# Mutating a nanobody against dynein light chain Tctex-type 1-like

The surface this nanobody covered on its target, dynein light chain Tctex-type 1-like, was mostly helical, with a short stretch of strand and loop alongside.

Target sequence: MALTTVLVSVEGVIGGNAYQHNKVNQWTSNVVEQCLNQLTKLGKPFKYIVTCVIMQKNGAGLHTASSCFWDNTTDGSCTVRWENKTMYCIVSVFGLAI

Starting nanobody: QVQLQESGGGLVQPGGSLRLSCAASGDLSSMTAVGWYRQAPGHQRELVAVKLSSGMTEYTESVKGRFTISRDNARKMVYLQMNSLKPEDTAVYYCNAQNATARGGYNEYYDYWGQGTQVTVSS

Folding the sequences together gives this model.
Amino acid sequence: MALTTVLVSVEGVIGGNAYQHNKVNQWTSNVVEQCLNQLTKLGKPFKYIVTCVIMQKNGAGLHTASSCFWDNTTDGSCTVRWENKTMYCIVSVFGLAI
Amino acid sequence: QVQLQESGGGLVQPGGSLRLSCAASGDLSSMTAVGWYRQAPGHQRELVAVKLSSGMTEYTESVKGRFTISRDNARKMVYLQMNSLKPEDTAVYYCNAQNATARGGYNEYYDYWGQGTQVTVSS
């Protein structure tokens, strides 16, 4: 569920657009807010942290990593890579059970 | 809005193939995503495949390399080609379409489901 929630959210905010430097700050914020809105509608007792990176495709590489010290039996994370012809969008979701 | 109707399910032997079809009435081309989900008795409905309007696809791990989702907007069809079928693939398969449009930090979210088609893989 989280995977498709994130992918559909990203597609809804920036799908159909080419990279635009003057809009990416707003797009990044909108992706995060959309993901949070959809995740909170699940109604589960979780705290969420969502990060979003939008990067123009220009031949440069990007690598990200994260590590968490938490309860592996109740908490989890999901990182999703979305792309189109001109940009990448990488979203990480961290869910921490209350 | 769209209405969805699946077809192509049936009984098949392990290792066999099936092609599921999903006919849409309404505007399929405006959907942010189309996909296939499945539900076996006693299990939660799970994602099988999704295809975004951008063309990006994603599959649940257990079907990667065996299943292929495709979308024909002109014919208003969504397909799932299922190869190398296993007994574990036995389930009711549901076609899904989603529309999510961002408006200043929120989306209107609409989710459309077919009625399902049974796929049974048994020797």

Numbering runs sequentially along each chain, without an antibody scheme. All structures and binding effects here were computed, and experiments might show something different. Each step mutated the baseline, the best design up to that point.

## Step 1

My read on glycine 105 to asparagine with tyrosine 106 to serine: probably no real difference in predicted affinity. These CDR3 positions had only brushed target Gln34 and, for Tyr106, Asn37. Neither replacement made lasting contact, and binder Asn107 lost its backbone hydrogen bond to Gln34. The baseline stayed.

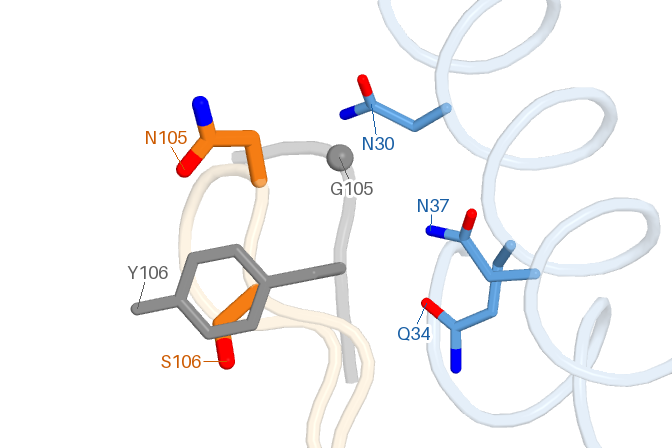
Glycine 105 to asparagine and tyrosine 106 to serine near target Gln34 and Asn37, with old side chains gray, new ones orange and target residues blue. These views use one predicted model apiece and draw its polar contacts as dashes; the description keeps to bonds found in a majority of the models.

## Step 2

The form with glycine 104 to alanine and tyrosine 109 to tryptophan was predicted to grip more tightly, and became the baseline. Tyr109 had grazed target Gln38, whereas tryptophan lay against Thr5, Val8, Ser9, Gln34 and Gln38. Ala104 gained only light contacts and binder Asn107 lost its backbone bond, so the broader ring seemed the likelier cause.

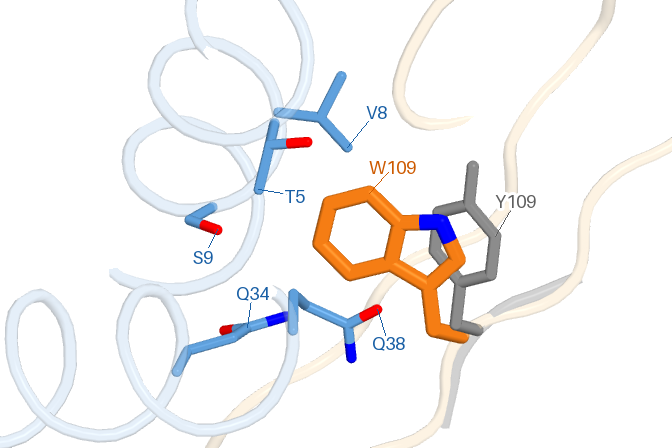
Tyrosine 109 to tryptophan, with target Thr5, Val8, Ser9, Gln34 and Gln38.

## Step 3

With serine 54 to histidine and asparagine 107 to histidine, the binder far outperformed the baseline in prediction and replaced it. In CDR2, His54 kept serine's hydrogen bonds to target Glu11, added one to the Glu83 backbone, and nestled against Trp82 and Asn84. Position 107 went from glancing contact to resting against target Glu33, Gln34 and Asn37, hydrogen-bonding to Gln34. Histidine's flat, polar ring plausibly suited both sites.

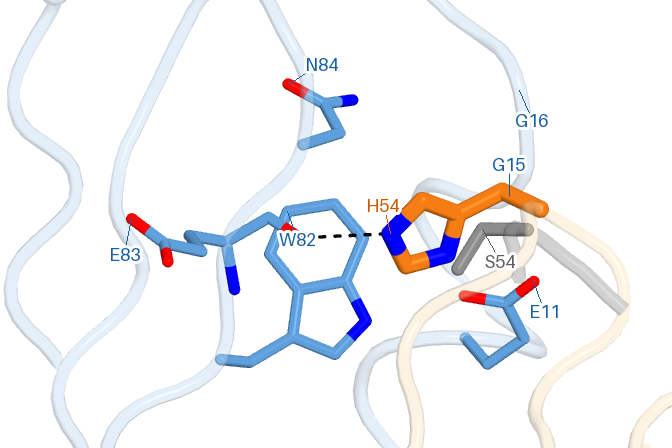
Serine 54 to histidine, with target Glu11, Trp82, Glu83 and Asn84.

## Step 4

Leucine 52 to tyrosine, glycine 105 to tyrosine and histidine 107 to phenylalanine gave a far weaker predicted hit, and were dropped. No reliable pose emerged to explain it. Tyrosine may have crowded Leu52's spot against target Leu7 and Glu11, and phenylalanine lacks histidine's hydrogen-bonding nitrogens.

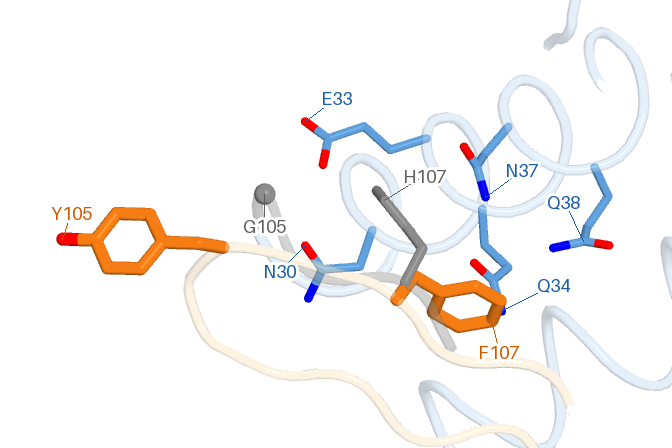
Histidine 107 to phenylalanine and glycine 105 to tyrosine, laid onto the earlier pose near target Glu33, Gln34 and Asn37.

## Step 5

For histidine 54 to leucine, alanine 102 to histidine and arginine 103 to serine, predicted binding deteriorated sharply, so the baseline stood. Leu54 retained only its backbone bond to target Glu11 and left Trp82, Glu83 and Asn84 for Gly15 and Gly16, probably a poor trade. His102 moved from target Gln34 to Val13 and Asn30, and Ser103 made no stable contact.

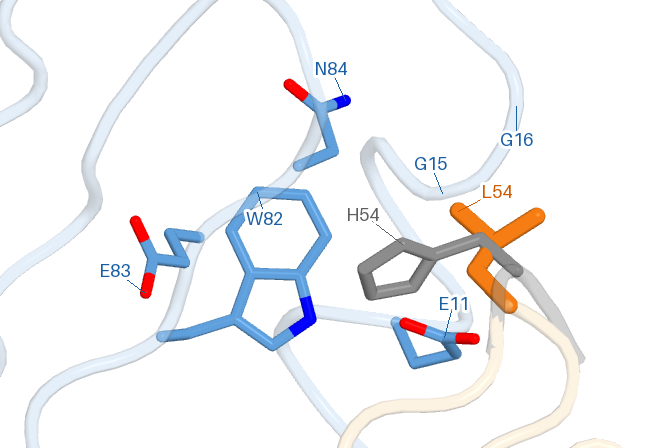
Histidine 54 to leucine, with target Glu11, Gly15, Gly16 and Trp82.

## Step 6

I read arginine 103 to lysine with alanine 104 to lysine as leaving predicted affinity about the same; neither was kept. Position 103 lost its faint contacts, and Lys104 exchanged a backbone bond to target Asn30 for a brush with Gln26. Binder His107 gained a hydrogen bond to target Asn37, perhaps compensating.

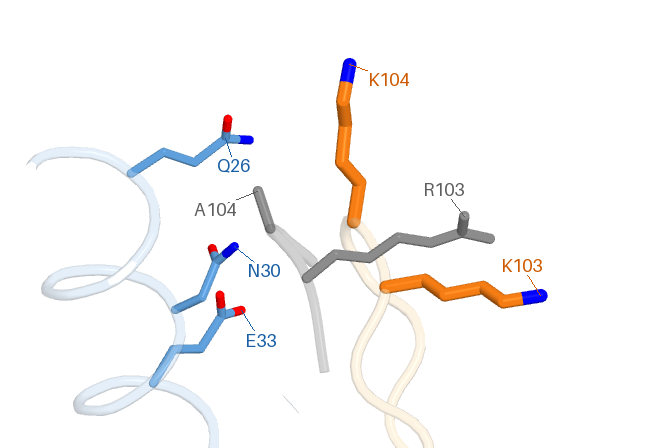
Arginine 103 and alanine 104 to lysine, near target Gln26, Asn30 and Glu33.

## Step 7

The form with glutamate 58 to lysine, histidine 107 to proline and tryptophan 109 to leucine gripped far less tightly in prediction, and was discarded. Lys58 let go of target Leu3. Pro107 gave up Glu33 and the Gln34 bond, despite new backbone bonds to target Gln38 and Lys41. Leu109 covered only Val8 and Gln38 of tryptophan's patch. Any of these could have mattered.

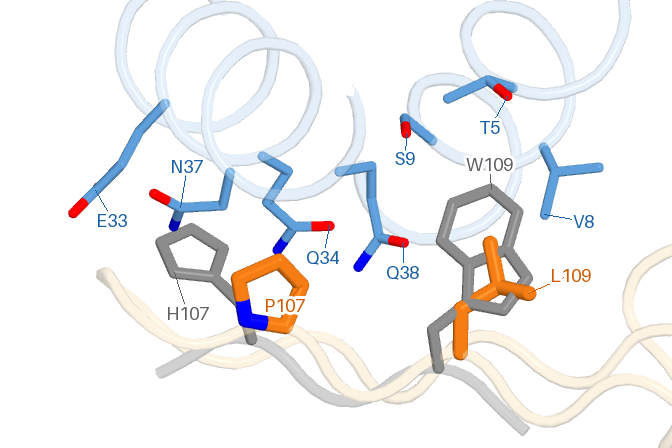
Histidine 107 to proline and tryptophan 109 to leucine, with target Val8, Glu33, Gln34 and Gln38.

## Step 8

Carrying serine 53 to asparagine, alanine 104 to histidine and glycine 105 to tyrosine, the binder was predicted to underperform the baseline, which stayed. Asn53 held target Glu11 through its backbone alone, and neighbouring His54 slipped off target Trp82, Glu83 and Asn84, a plausible cause. His104 bonded to target Gln26 instead of Asn30, while Tyr105 found no lasting partner.

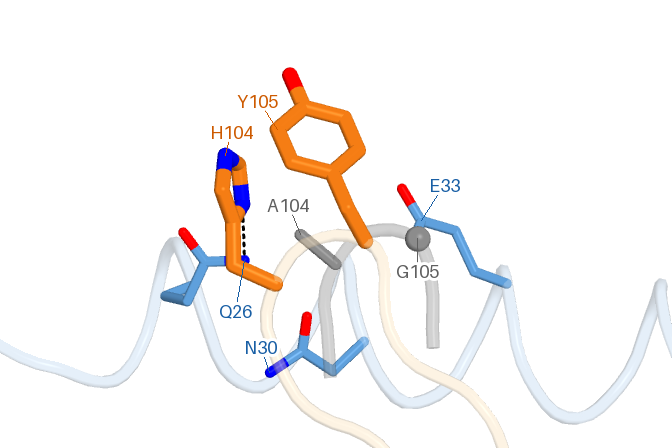
Alanine 104 to histidine and glycine 105 to tyrosine, near target Gln26, Asn30 and Glu33.

## Step 9

Serine 53 to glutamine with histidine 107 to arginine made a much weaker predicted hit, and neither was kept. Longer side chains replaced residues that had hydrogen-bonded to target Glu11 and Gln34, but without a trustworthy pose the cause remained unclear.

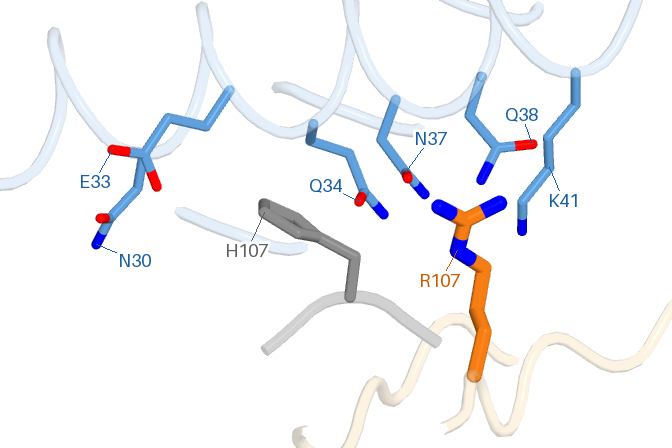
Histidine 107 to arginine, laid onto the earlier pose near target Glu33, Gln34 and Asn37.

## Step 10

With histidine 54 to tyrosine and arginine 103 to histidine, predicted binding fell steeply, and the baseline remained. The pose shifted: Tyr54 left the target's Glu11 site for Ser77, His103 went from around Asn30 to Glu83, and binder Thr32 and Gln98 lost target Val8. An aromatic ring at 54 was apparently not enough.

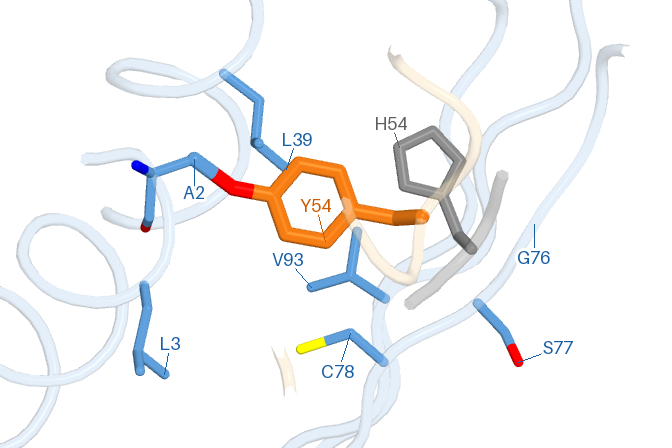
Histidine 54 to tyrosine, with the old binder laid onto the new pose near target Gly76, Ser77 and Cys78.

## Step 11

My read on leucine 52 to phenylalanine with histidine 54 to arginine: probably a large loss in predicted affinity. Both were dropped. Arginine might have been expected to pair with target Glu11, but no dependable pose formed, leaving crowding in CDR2 only a guess.

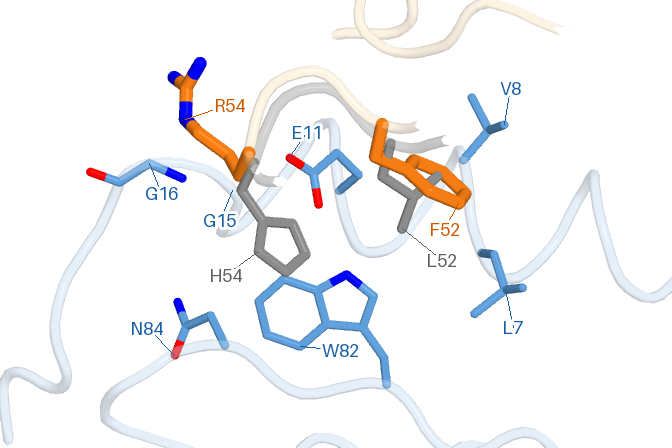
Leucine 52 to phenylalanine and histidine 54 to arginine, with target Leu7, Glu11 and Trp82.

## Step 12

The form with leucine 52 to isoleucine and serine 53 to glycine had a far looser predicted grip, and was set aside. Ile52 kept target Leu7 and Glu11 and added Val8, but Gly53 and binder His54 both lost their hydrogen bonds to Glu11. Glycine's flexibility or isoleucine's branching may have unsettled the loop.

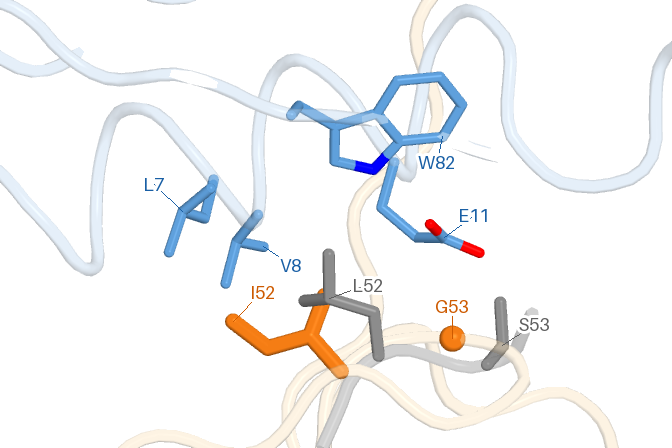
Leucine 52 to isoleucine and serine 53 to glycine, with target Leu7, Val8 and Glu11.

## Step 13

With serine 53 to alanine, glutamine 98 to histidine and threonine 101 to serine, the binder was predicted to outperform the baseline and took its place. Ala53 kept the backbone bond to target Glu11, so serine's hydroxyl appeared dispensable. His98 added target Thr4 to its Val8 contact. The backbones of Ser101 and binder Glu108 newly bonded to target Gln34, and framework Tyr37 bonded to target Thr4 as framework Leu47 left it. No mutation could be credited alone.

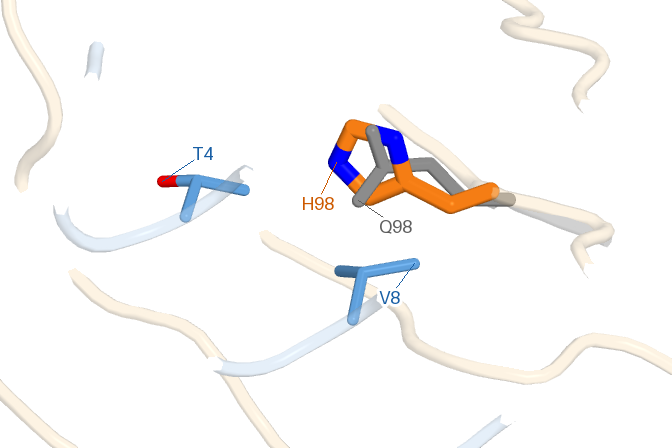
Glutamine 98 to histidine, with target Thr4 and Val8.

## Step 14

Asparagine 99 to lysine with arginine 103 to threonine yielded a comparable predicted hit, leaving the baseline in place. Position 99 had no persistent contact either way, and 103 still only skimmed target Asn30, so little was apparently at stake.

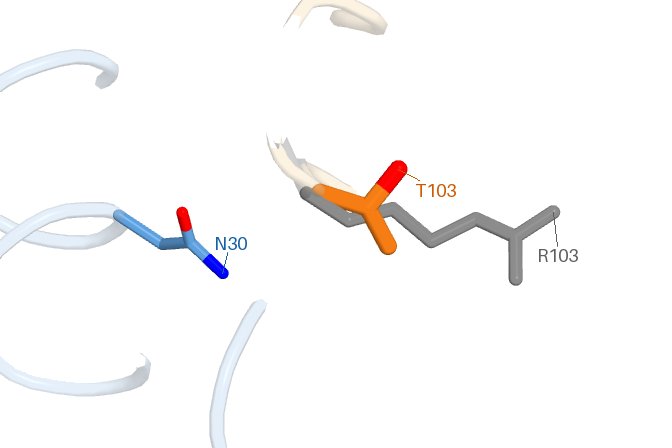
Arginine 103 to threonine, near target Asn30.

## Step 15

For threonine 32 to serine and tryptophan 109 to tyrosine, predicted binding deteriorated, and both were dropped. In CDR1, Ser32 lacked threonine's methyl group and lost target Val8, though binder Ala100 picked it up. Tyr109 no longer reached target Ser9 or Gln34, again suggesting that ring size mattered.

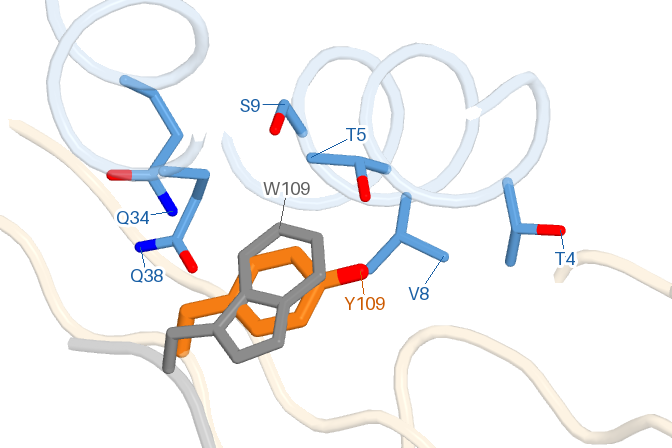
Tryptophan 109 to tyrosine, with target Thr5, Val8, Ser9, Gln34 and Gln38.

## Step 16

I read threonine 32 to asparagine with alanine 53 to phenylalanine as a large predicted loss, so the baseline held. Asn32, like serine, lost target Val8. Phe53 kept its backbone bond and leaned on target Glu11, but binder Ala102 and Glu108 came away from target Gln34. The added bulk may have disturbed the binder's seating.

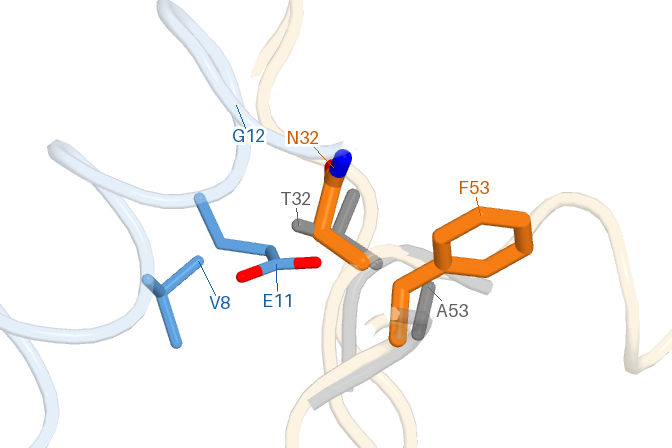
Threonine 32 to asparagine and alanine 53 to phenylalanine, with target Val8, Glu11 and Gly12.

## Step 17

The form with leucine 52 to glycine and glutamate 58 to aspartate was predicted to grip much less tightly, and was abandoned. Gly52 scarcely reached target Leu7 and Glu11, and the shorter Asp58 lost Leu7. Binder Ala53 lost its Glu11 bond and His54 drifted from target Trp82 toward Gly15 and Gly16, as though the loop had lost its support.

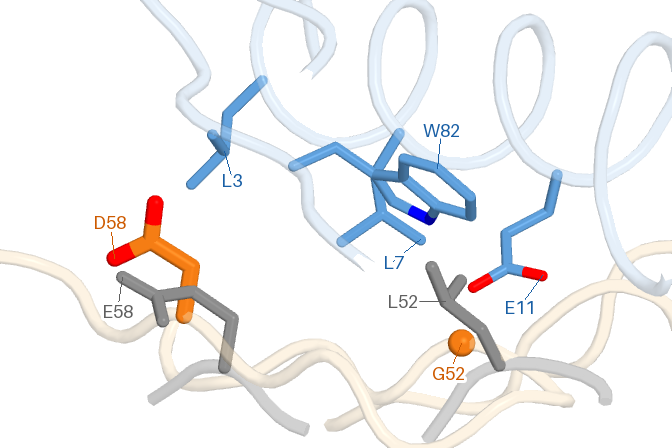
Leucine 52 to glycine and glutamate 58 to aspartate, with target Leu3, Leu7 and Glu11.

## Step 18

Given asparagine 99 to lysine, arginine 103 to threonine and tyrosine 106 to arginine, the binder performed like the baseline in prediction and did not replace it. This was step 14 plus Arg106, which, like the tyrosine, made no lasting target contact.

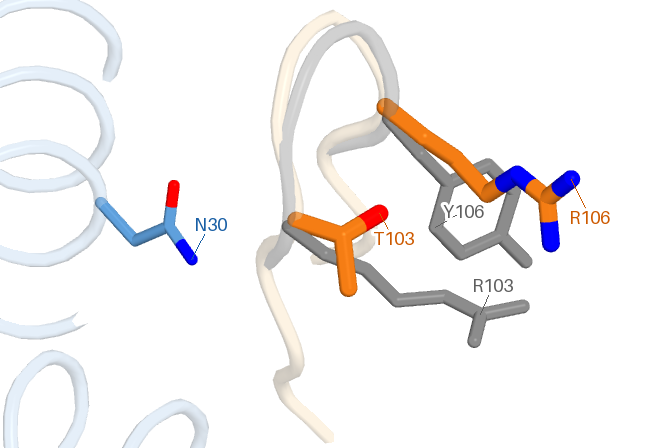
Arginine 103 to threonine and tyrosine 106 to arginine, near target Asn30.

## Step 19

Leucine 52 to glutamine, alanine 53 to tyrosine and methionine 56 to phenylalanine produced a far weaker predicted hit, and were discarded. The original residues had met target Leu7, Glu11 and Trp82. Polarity at 52 or bulk at 53 and 56 could have hurt, but no credible pose showed which.

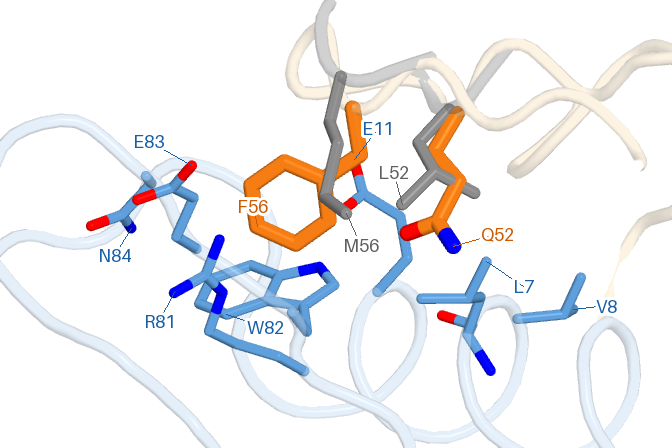
Leucine 52 to glutamine and methionine 56 to phenylalanine, laid onto the earlier pose near target Leu7, Glu11 and Trp82.

## What the predictions favored

The best design came from step 13 and carried the mutations of steps 2, 3 and 13. It had a confidently modelled interface and far better predicted binding than the start.

Final nanobody: QVQLQESGGGLVQPGGSLRLSCAASGDLSSMTAVGWYRQAPGHQRELVAVKLAHGMTEYTESVKGRFTISRDNARKMVYLQMNSLKPEDTAVYYCNAHNASARAGYHEWYDYWGQGTQVTVSS

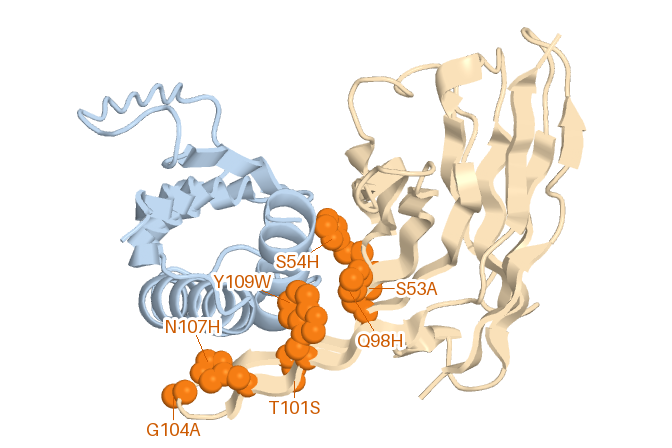
The final complex, with the target pale blue, the binder pale orange and side chains that differ from the start as orange spheres.

Mutations always came in groups, so preferences at single positions remain inferences. Around target Glu11, the predictions favored a CDR2 with leucine at 52 against Leu7, small alanine or serine at 53 presenting its backbone, and histidine at 54 bridging to Trp82, Glu83 and Asn84. Binder Met56 and Glu58 flanked these, covering target Trp82, Leu3 and Leu7.

Around target Val8 and Gln34, they favored threonine at binder position 32, histidine at 98, a hydrogen-bonding histidine at 107 and tryptophan's broad ring at 109, with backbone bonds from 101 and 108. Binder positions 99, 103 and 106 tolerated change. The predictions argued against replacing Leu52, His54 or His107, putting glycine or bulk at 53, and shrinking Trp109.